Designing a minibinder against ribonuclease P protein component

The target was the ribonuclease P protein component from Candidatus Midichloriaceae.

Target sequence: MTKSSVYNELLLNSNKVVGKYFVIVYKTNITKLDKKEELVNLNFGITASKKVGNAVKRNWCKRRIRLLVNQINIKDFTKTFYINIIARKFMIDKSFSLLKKDFDFCIKKITNYEKKSN

Starting binder sequence: DIKELIKKFKDPLDRMLDKRVGGLSDVKDDIIEMKKIAEDLKEKAEDHREDIEEIEKELTKALKAKSIKELQKVAVALLDKTDKAFGKILKSQ

All structures and binding effects below were predicted rather than measured, and they may be mistaken.

Step 1. The swaps A75L/K91A changed two residues in the binder's helix 4, neither of which had a steady target contact. With them in place, the binder was predicted to outperform the starting design, and both were carried forward. Leu75 packed against target Leu67, while Ala91 stayed clear. The pose shifted: binder Leu17 gained packing on target Arg63 and Arg66, and binder Asp14 formed a salt bridge to Arg66, although some contacts with target Leu67, Asn70 and Gln71 were lost. Leucine's longer hydrophobic reach probably helped, but it was not tested alone.

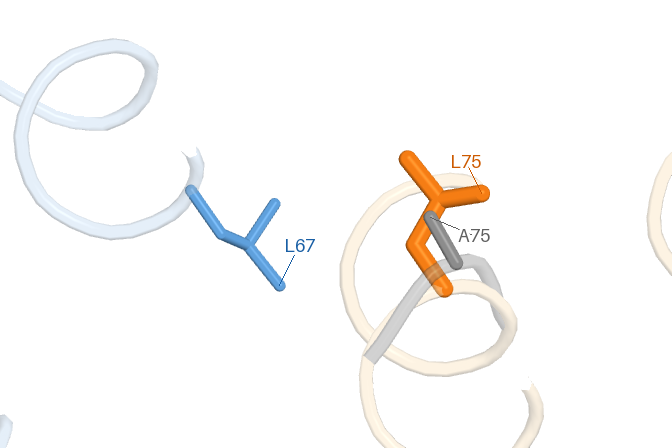
A75L beside target Leu67, with the old side chain in gray, the new one in orange and target residues in blue. Throughout, dashed lines are the polar contacts of just the one model drawn; a bond that most other predictions lack is treated as absent in the text.

Step 2. G22L/E46K replaced two binder loop residues that made no lasting contact with the target. Predicted binding improved over the best design so far, and the pair was kept. Neither Leu22 nor Lys46 settled against the target, so the contacts did not explain the gain. An effect on the binder's own shape was one possibility.

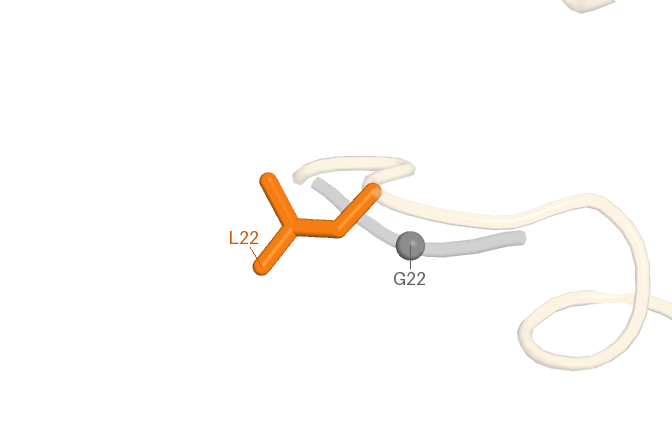
G22L, with no target residue near enough to be drawn.

Step 3. L79F/D83Y altered helix 4, where binder Leu79 packed on target Arg63, Arg64 and Leu67, and binder Asp83 made a hydrogen bond to target Trp60 and a salt bridge to Arg64. Introducing these swaps was predicted to lower binding sharply, and they were dropped. The variant could not be placed reliably on the target. Phenylalanine may have crowded the space that leucine filled, and tyrosine lacked the negative charge that paired with Arg64.

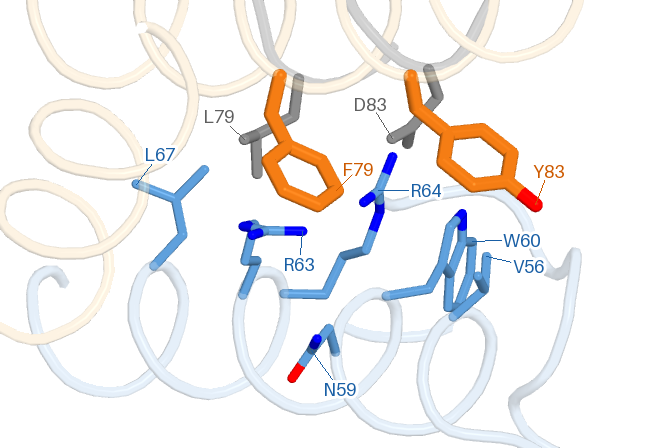
L79F/D83Y with target Val56, Asn59, Trp60, Arg63, Arg64 and Leu67.

Step 4. L79F/D80E combined the same swap at Leu79 with a lengthening of binder Asp80, another salt-bridge partner of target Arg64. With these in place, the binder was predicted to fall far short of the best design so far, and neither was kept. Again no dependable pose emerged. Because glutamate preserved the charge, suspicion fell on the recurring Phe79, though a longer acid might also have fitted poorly.

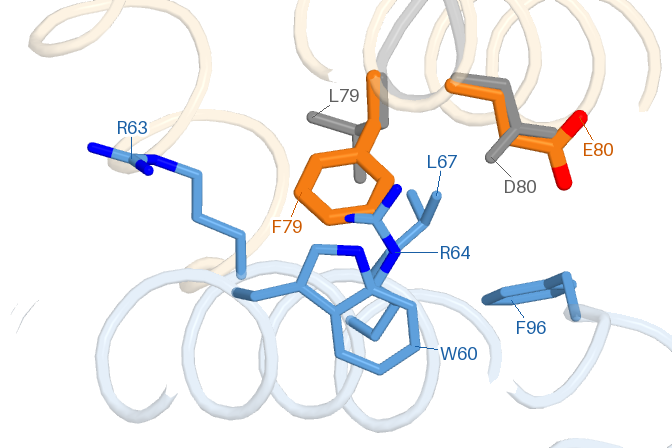
L79F/D80E with target Trp60, Arg63, Arg64, Leu67 and Phe96.

Step 5. R20F/L79M changed binder Arg20, a loop residue that only grazed target Val69 and Asn70, and put methionine in place of the well-packed Leu79. Predicted binding deteriorated greatly, and the best design so far stood. The model found no convincing arrangement for the complex. Even a flexible hydrophobic side chain may have been a poor substitute for leucine's branched shape, but the loss of Arg20 could equally have been responsible.

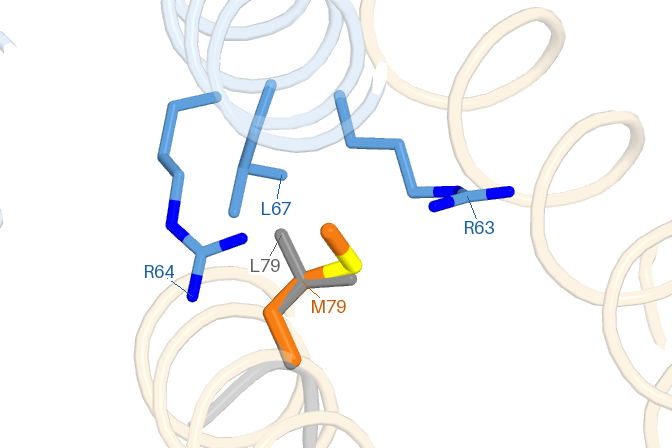
L79M with target Arg63, Arg64 and Leu67.

Step 6. K46E/V76I restored the original glutamate at binder position 46, away from the interface, and enlarged binder Val76, which packed on target Phe96. Introducing the pair was predicted to lower binding, so it was set aside. Ile76 still packed on Phe96 and Glu46 touched nothing steadily, leaving no clear cause in the contacts. The extra methyl group may have fitted awkwardly, or the reversal may have undone part of the gain from step 2.

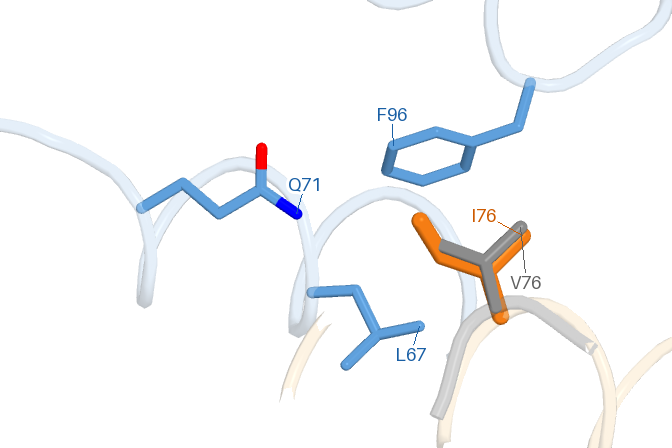
V76I with target Leu67, Gln71 and Phe96.

Step 7. R20Q/Q72Y replaced binder Arg20, with its glancing contact to target Val69 and Asn70, and binder Gln72, which lay against target Gln71. With these swaps in place, the binder was predicted to underperform the best design so far by a wide margin, and they were discarded. Its position on the target became uncertain. A rigid tyrosine ring may have been too bulky for this polar spot. However, Arg20 had also been removed in step 5, so it might have mattered more than its light contact suggested.

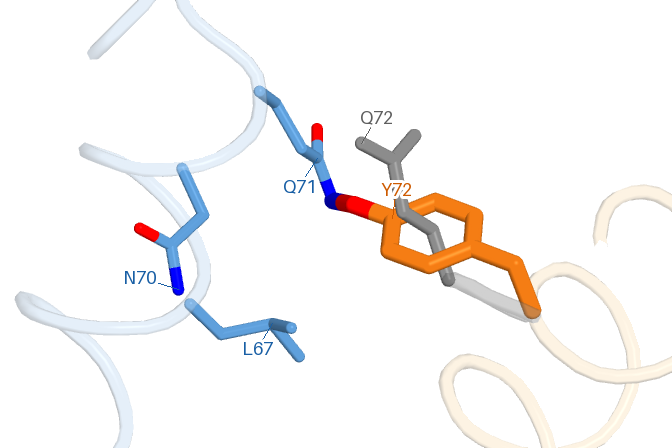
Q72Y with target Leu67, Asn70 and Gln71.

Step 8. L13F/L17W put aromatic rings into the binder's helix 1, where Leu13 brushed target Arg63 and Leu17 packed on target Arg63, Arg66 and Leu67. Predicted binding dropped steeply relative to the best design so far, and both leucines stayed. No trustworthy pose was obtained. Rings can stack on arginine, but Leu17 already lay close against the target helix, and tryptophan plausibly needed more room than was available.

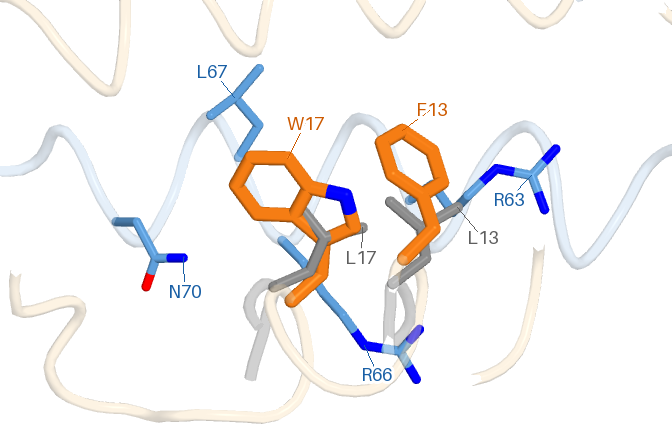
L13F/L17W with target Arg63, Arg66, Leu67 and Asn70.

Step 9. L17I/L75V changed that same binder Leu17 along with binder Leu75, both of which packed on target Leu67. Introducing these swaps was predicted to weaken binding greatly, and they were not retained. Ile17 kept leucine's partners and added a backbone hydrogen bond to target Asn70, and Val75 still reached Leu67, but binder Leu79 lost its packing on target Arg63. These changes seemed small for so large a drop. Isoleucine and valine branch next to the backbone and favor helices less than leucine does, which may have disturbed the fit.

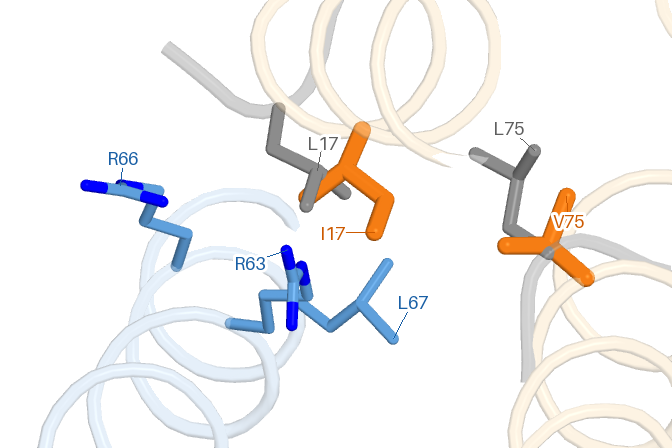
L17I/L75V with target Arg63, Arg66 and Leu67.

Step 10. D18S/V21M replaced binder Asp18 in helix 1, which packed on target Arg66 and formed a salt bridge with it, and binder Val21, a loop residue just skimming target Asn70. With the pair in place, the binder was predicted to outperform the best design so far, and both swaps were carried forward. Ser18 hydrogen-bonded to Arg66, while Met21 still only skimmed Asn70. Binder Leu13 now packed on target Arg63, binder Leu17 gained a backbone hydrogen bond to Asn70, and binder Asp14 gave up its salt bridge to Arg66. A small neutral partner for Arg66 may have let helix 1 sit better, though Met21 could have contributed.

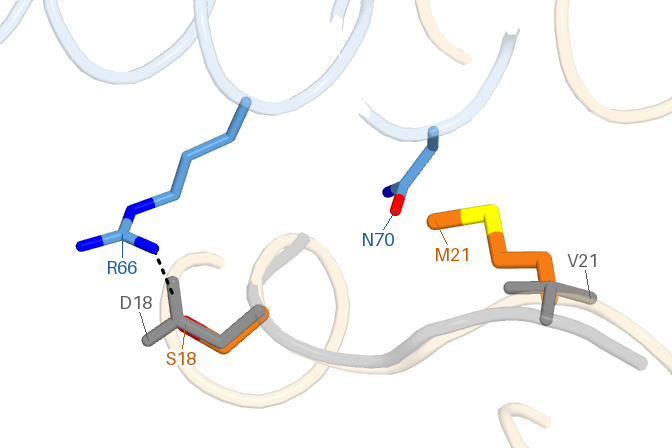
D18S/V21M with target Arg66 and Asn70.

Step 11. E53Q/V74I changed binder residues in helices 3 and 4 that had no steady target contact. Predicted binding stayed about level with the best design so far, which was left unchanged. Gln53 and Ile74 did not engage the target either, consistent with mild swaps being tolerated outside the interface.

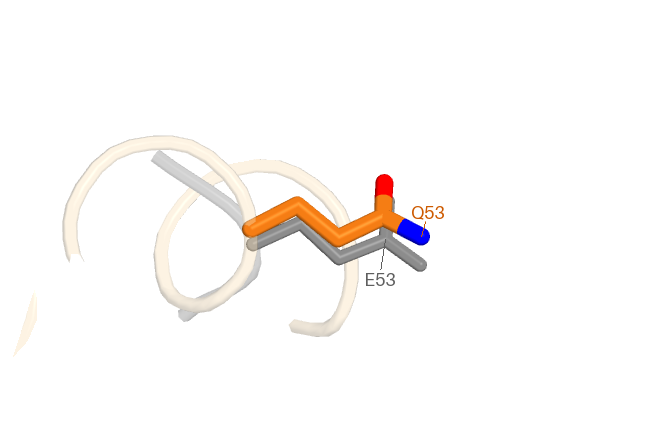
E53Q, with no target residue close enough to appear.

Step 12. I31L/V76A altered binder Ile31, off the interface in helix 2, and shortened binder Val76, which by then packed on both target Leu67 and Phe96. Introducing them was predicted to leave binding essentially intact, and they were not adopted. Leu31 stayed off the target, Ala76 touched Phe96 but not Leu67, and binder Leu13 lost its packing on target Arg63. A single methyl group at position 76 was apparently enough.

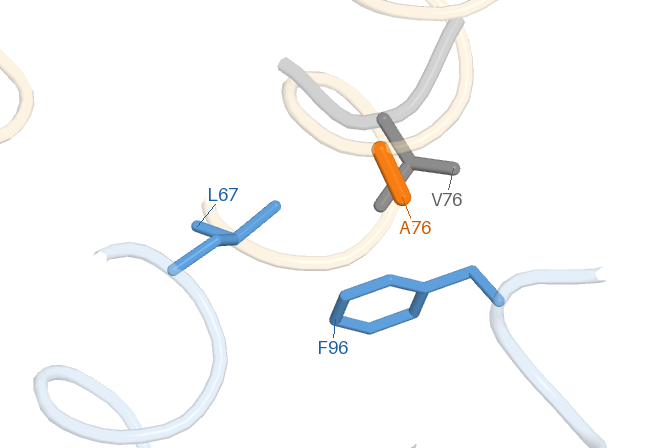
V76A with target Leu67 and Phe96.

Step 13. K10Y/K28R replaced binder Lys10, whose positive charge sat near that of target Arg63, and binder Lys28, which lay off the interface in helix 2. With these in place, the binder was predicted to roughly match the best design so far, and they were not kept. Tyr10 packed on Arg63 and binder Asp83 gained packing on target Trp60, while Arg28 made no steady contact. Binder Leu13 lost its packing on Arg63, so any relief from charge repulsion may have been offset.

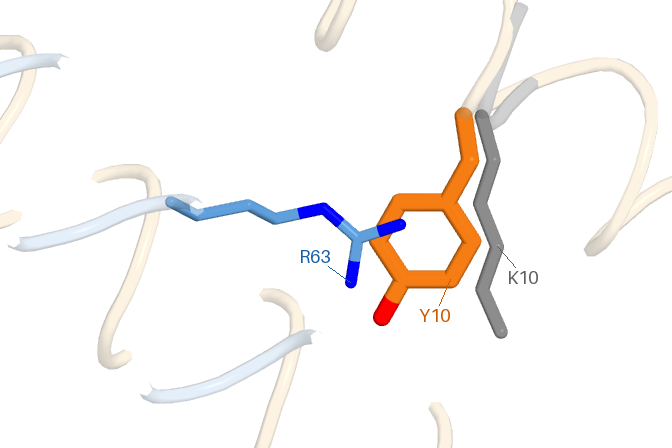
K10Y beside target Arg63.

Step 14. K10Y/I55V again removed the binder's like charge near target Arg63, this time also trimming binder Ile55, a helix 3 residue without target contacts. Predicted binding held about steady, and the best design so far remained. Val55 stayed away from the target, and Tyr10 once more packed on Arg63 as Leu13 let go. The repetition suggested an exchange of one contact for another of similar worth.

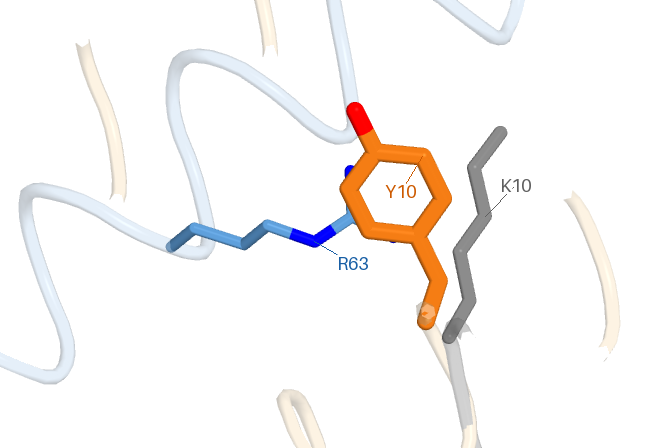
K10Y and the neighboring target residue Arg63.

Step 15. G23I/V76A changed binder Gly23, a loop residue with no steady target contact, and again shortened Val76 where it met target Leu67 and Phe96. Introducing this pair was predicted to lower binding severely, and it was dropped. Ala76 kept only Phe96, and Ile23 did not engage the target. Binder Leu22 gained packing on target Asn70, but binder Lys19 lost its backbone hydrogen bond to Asn70, and Leu13 left target Arg63. Since V76A was tolerated in step 12, G23I was the likelier cause. Glycine permits backbone angles that isoleucine cannot easily adopt, and the loop may have needed them.

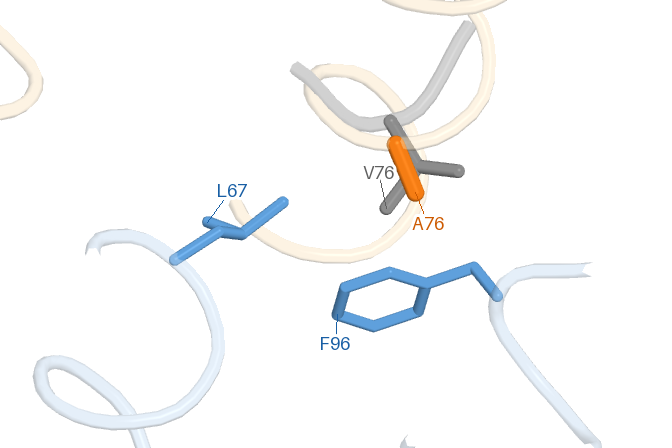
V76A near target Leu67 and Phe96.

Step 16. K10Y/V76A combined swaps of binder Lys10, near target Arg63, and binder Val76, against target Leu67 and Phe96. With both in place, the binder was predicted to perform about as well as the best design so far, and neither was adopted. As before, Tyr10 packed on Arg63 in place of Leu13, Ala76 retained Phe96, and binder Asp83 gained packing on target Trp60. This further tolerance of Ala76 strengthened the case against Ile23 in step 15.

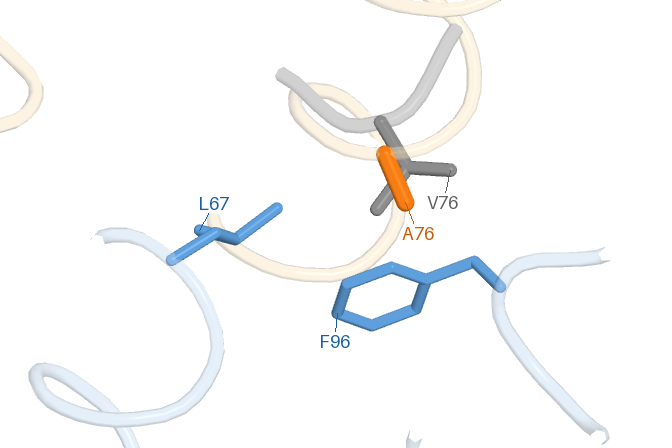
V76A alongside target Leu67 and Phe96.

Step 17. K19D/Q72E made two binder residues acidic: Lys19, which had a backbone hydrogen bond to target Asn70, and Gln72, which hydrogen-bonded to the backbone of Asn70 and packed on target Gln71. Predicted binding deteriorated sharply, and the swaps were discarded. Neither new residue held a steady contact, and the pose shifted. Binder Leu13 and Leu17 came off target Arg63, and Leu17 off Arg66, while new contacts formed with target Leu67, Gln71 and Asn73. Unlike glutamine, glutamate cannot normally donate a hydrogen bond to a backbone carbonyl, which may have loosened this region, although Asp19 could have shared the responsibility.

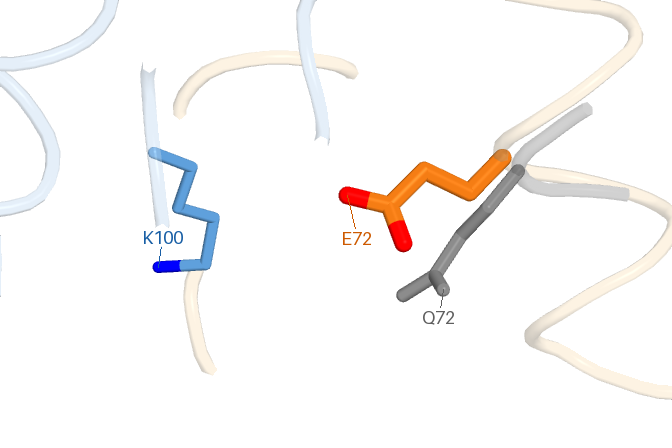
Q72E with target Lys100.

The best design overall came from step 10 and carried D18S/V21M/G22L/E46K/A75L/K91A. It was predicted to bind far better than the starting design, and its interface was modelled with confidence.

Final binder sequence: DIKELIKKFKDPLDRMLSKRMLGLSDVKDDIIEMKKIAEDLKEKAKDHREDIEEIEKELTKALKAKSIKELQKVLVALLDKTDKAFGKILASQ

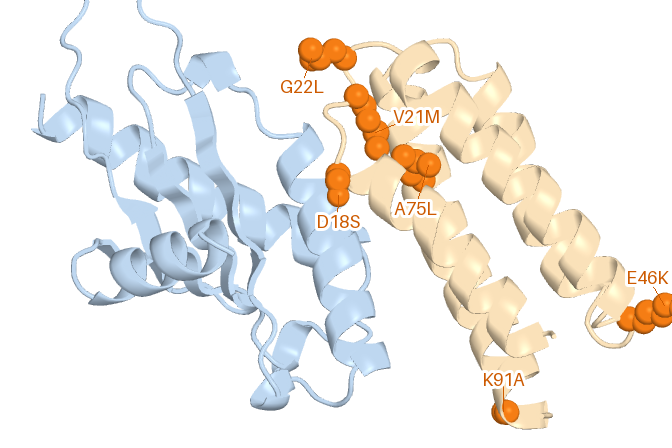
The whole final complex, with the target in pale blue, the binder in pale orange and the side chains that differ from the start as orange spheres.

The predictions favored a binder that laid helices 1 and 4 along the target's helical stretch from Trp60 to Gln71. Leucines at binder positions 17, 75 and 79 provided the main packing on target Arg63, Arg64, Arg66 and Leu67, supported by Leu13. Valine or alanine at binder position 76 sufficed against target Phe96.

Around this core, the favored design paired binder Asp14 with target Arg63, and binder Asp80 and Asp83 with Arg64, with Asp83 also hydrogen-bonding to Trp60. Neutral Ser18 served for target Arg66, while binder Gln72 and backbone hydrogen bonds involving Leu17 and Lys19 held the Asn70 region. Binder position 10 accepted lysine or tyrosine.

The predictions argued against aromatic or other replacements for the core leucines, tyrosine at 72 or 83, acids at 19 and 72, and loss of Arg20 or Gly23. Because swaps came in pairs, these cautions applied most firmly to the combinations tried. Although the target surface was rich in arginine, the models favored close-fitting aliphatic side chains and well-placed polar partners over simply adding bulk or negative charge.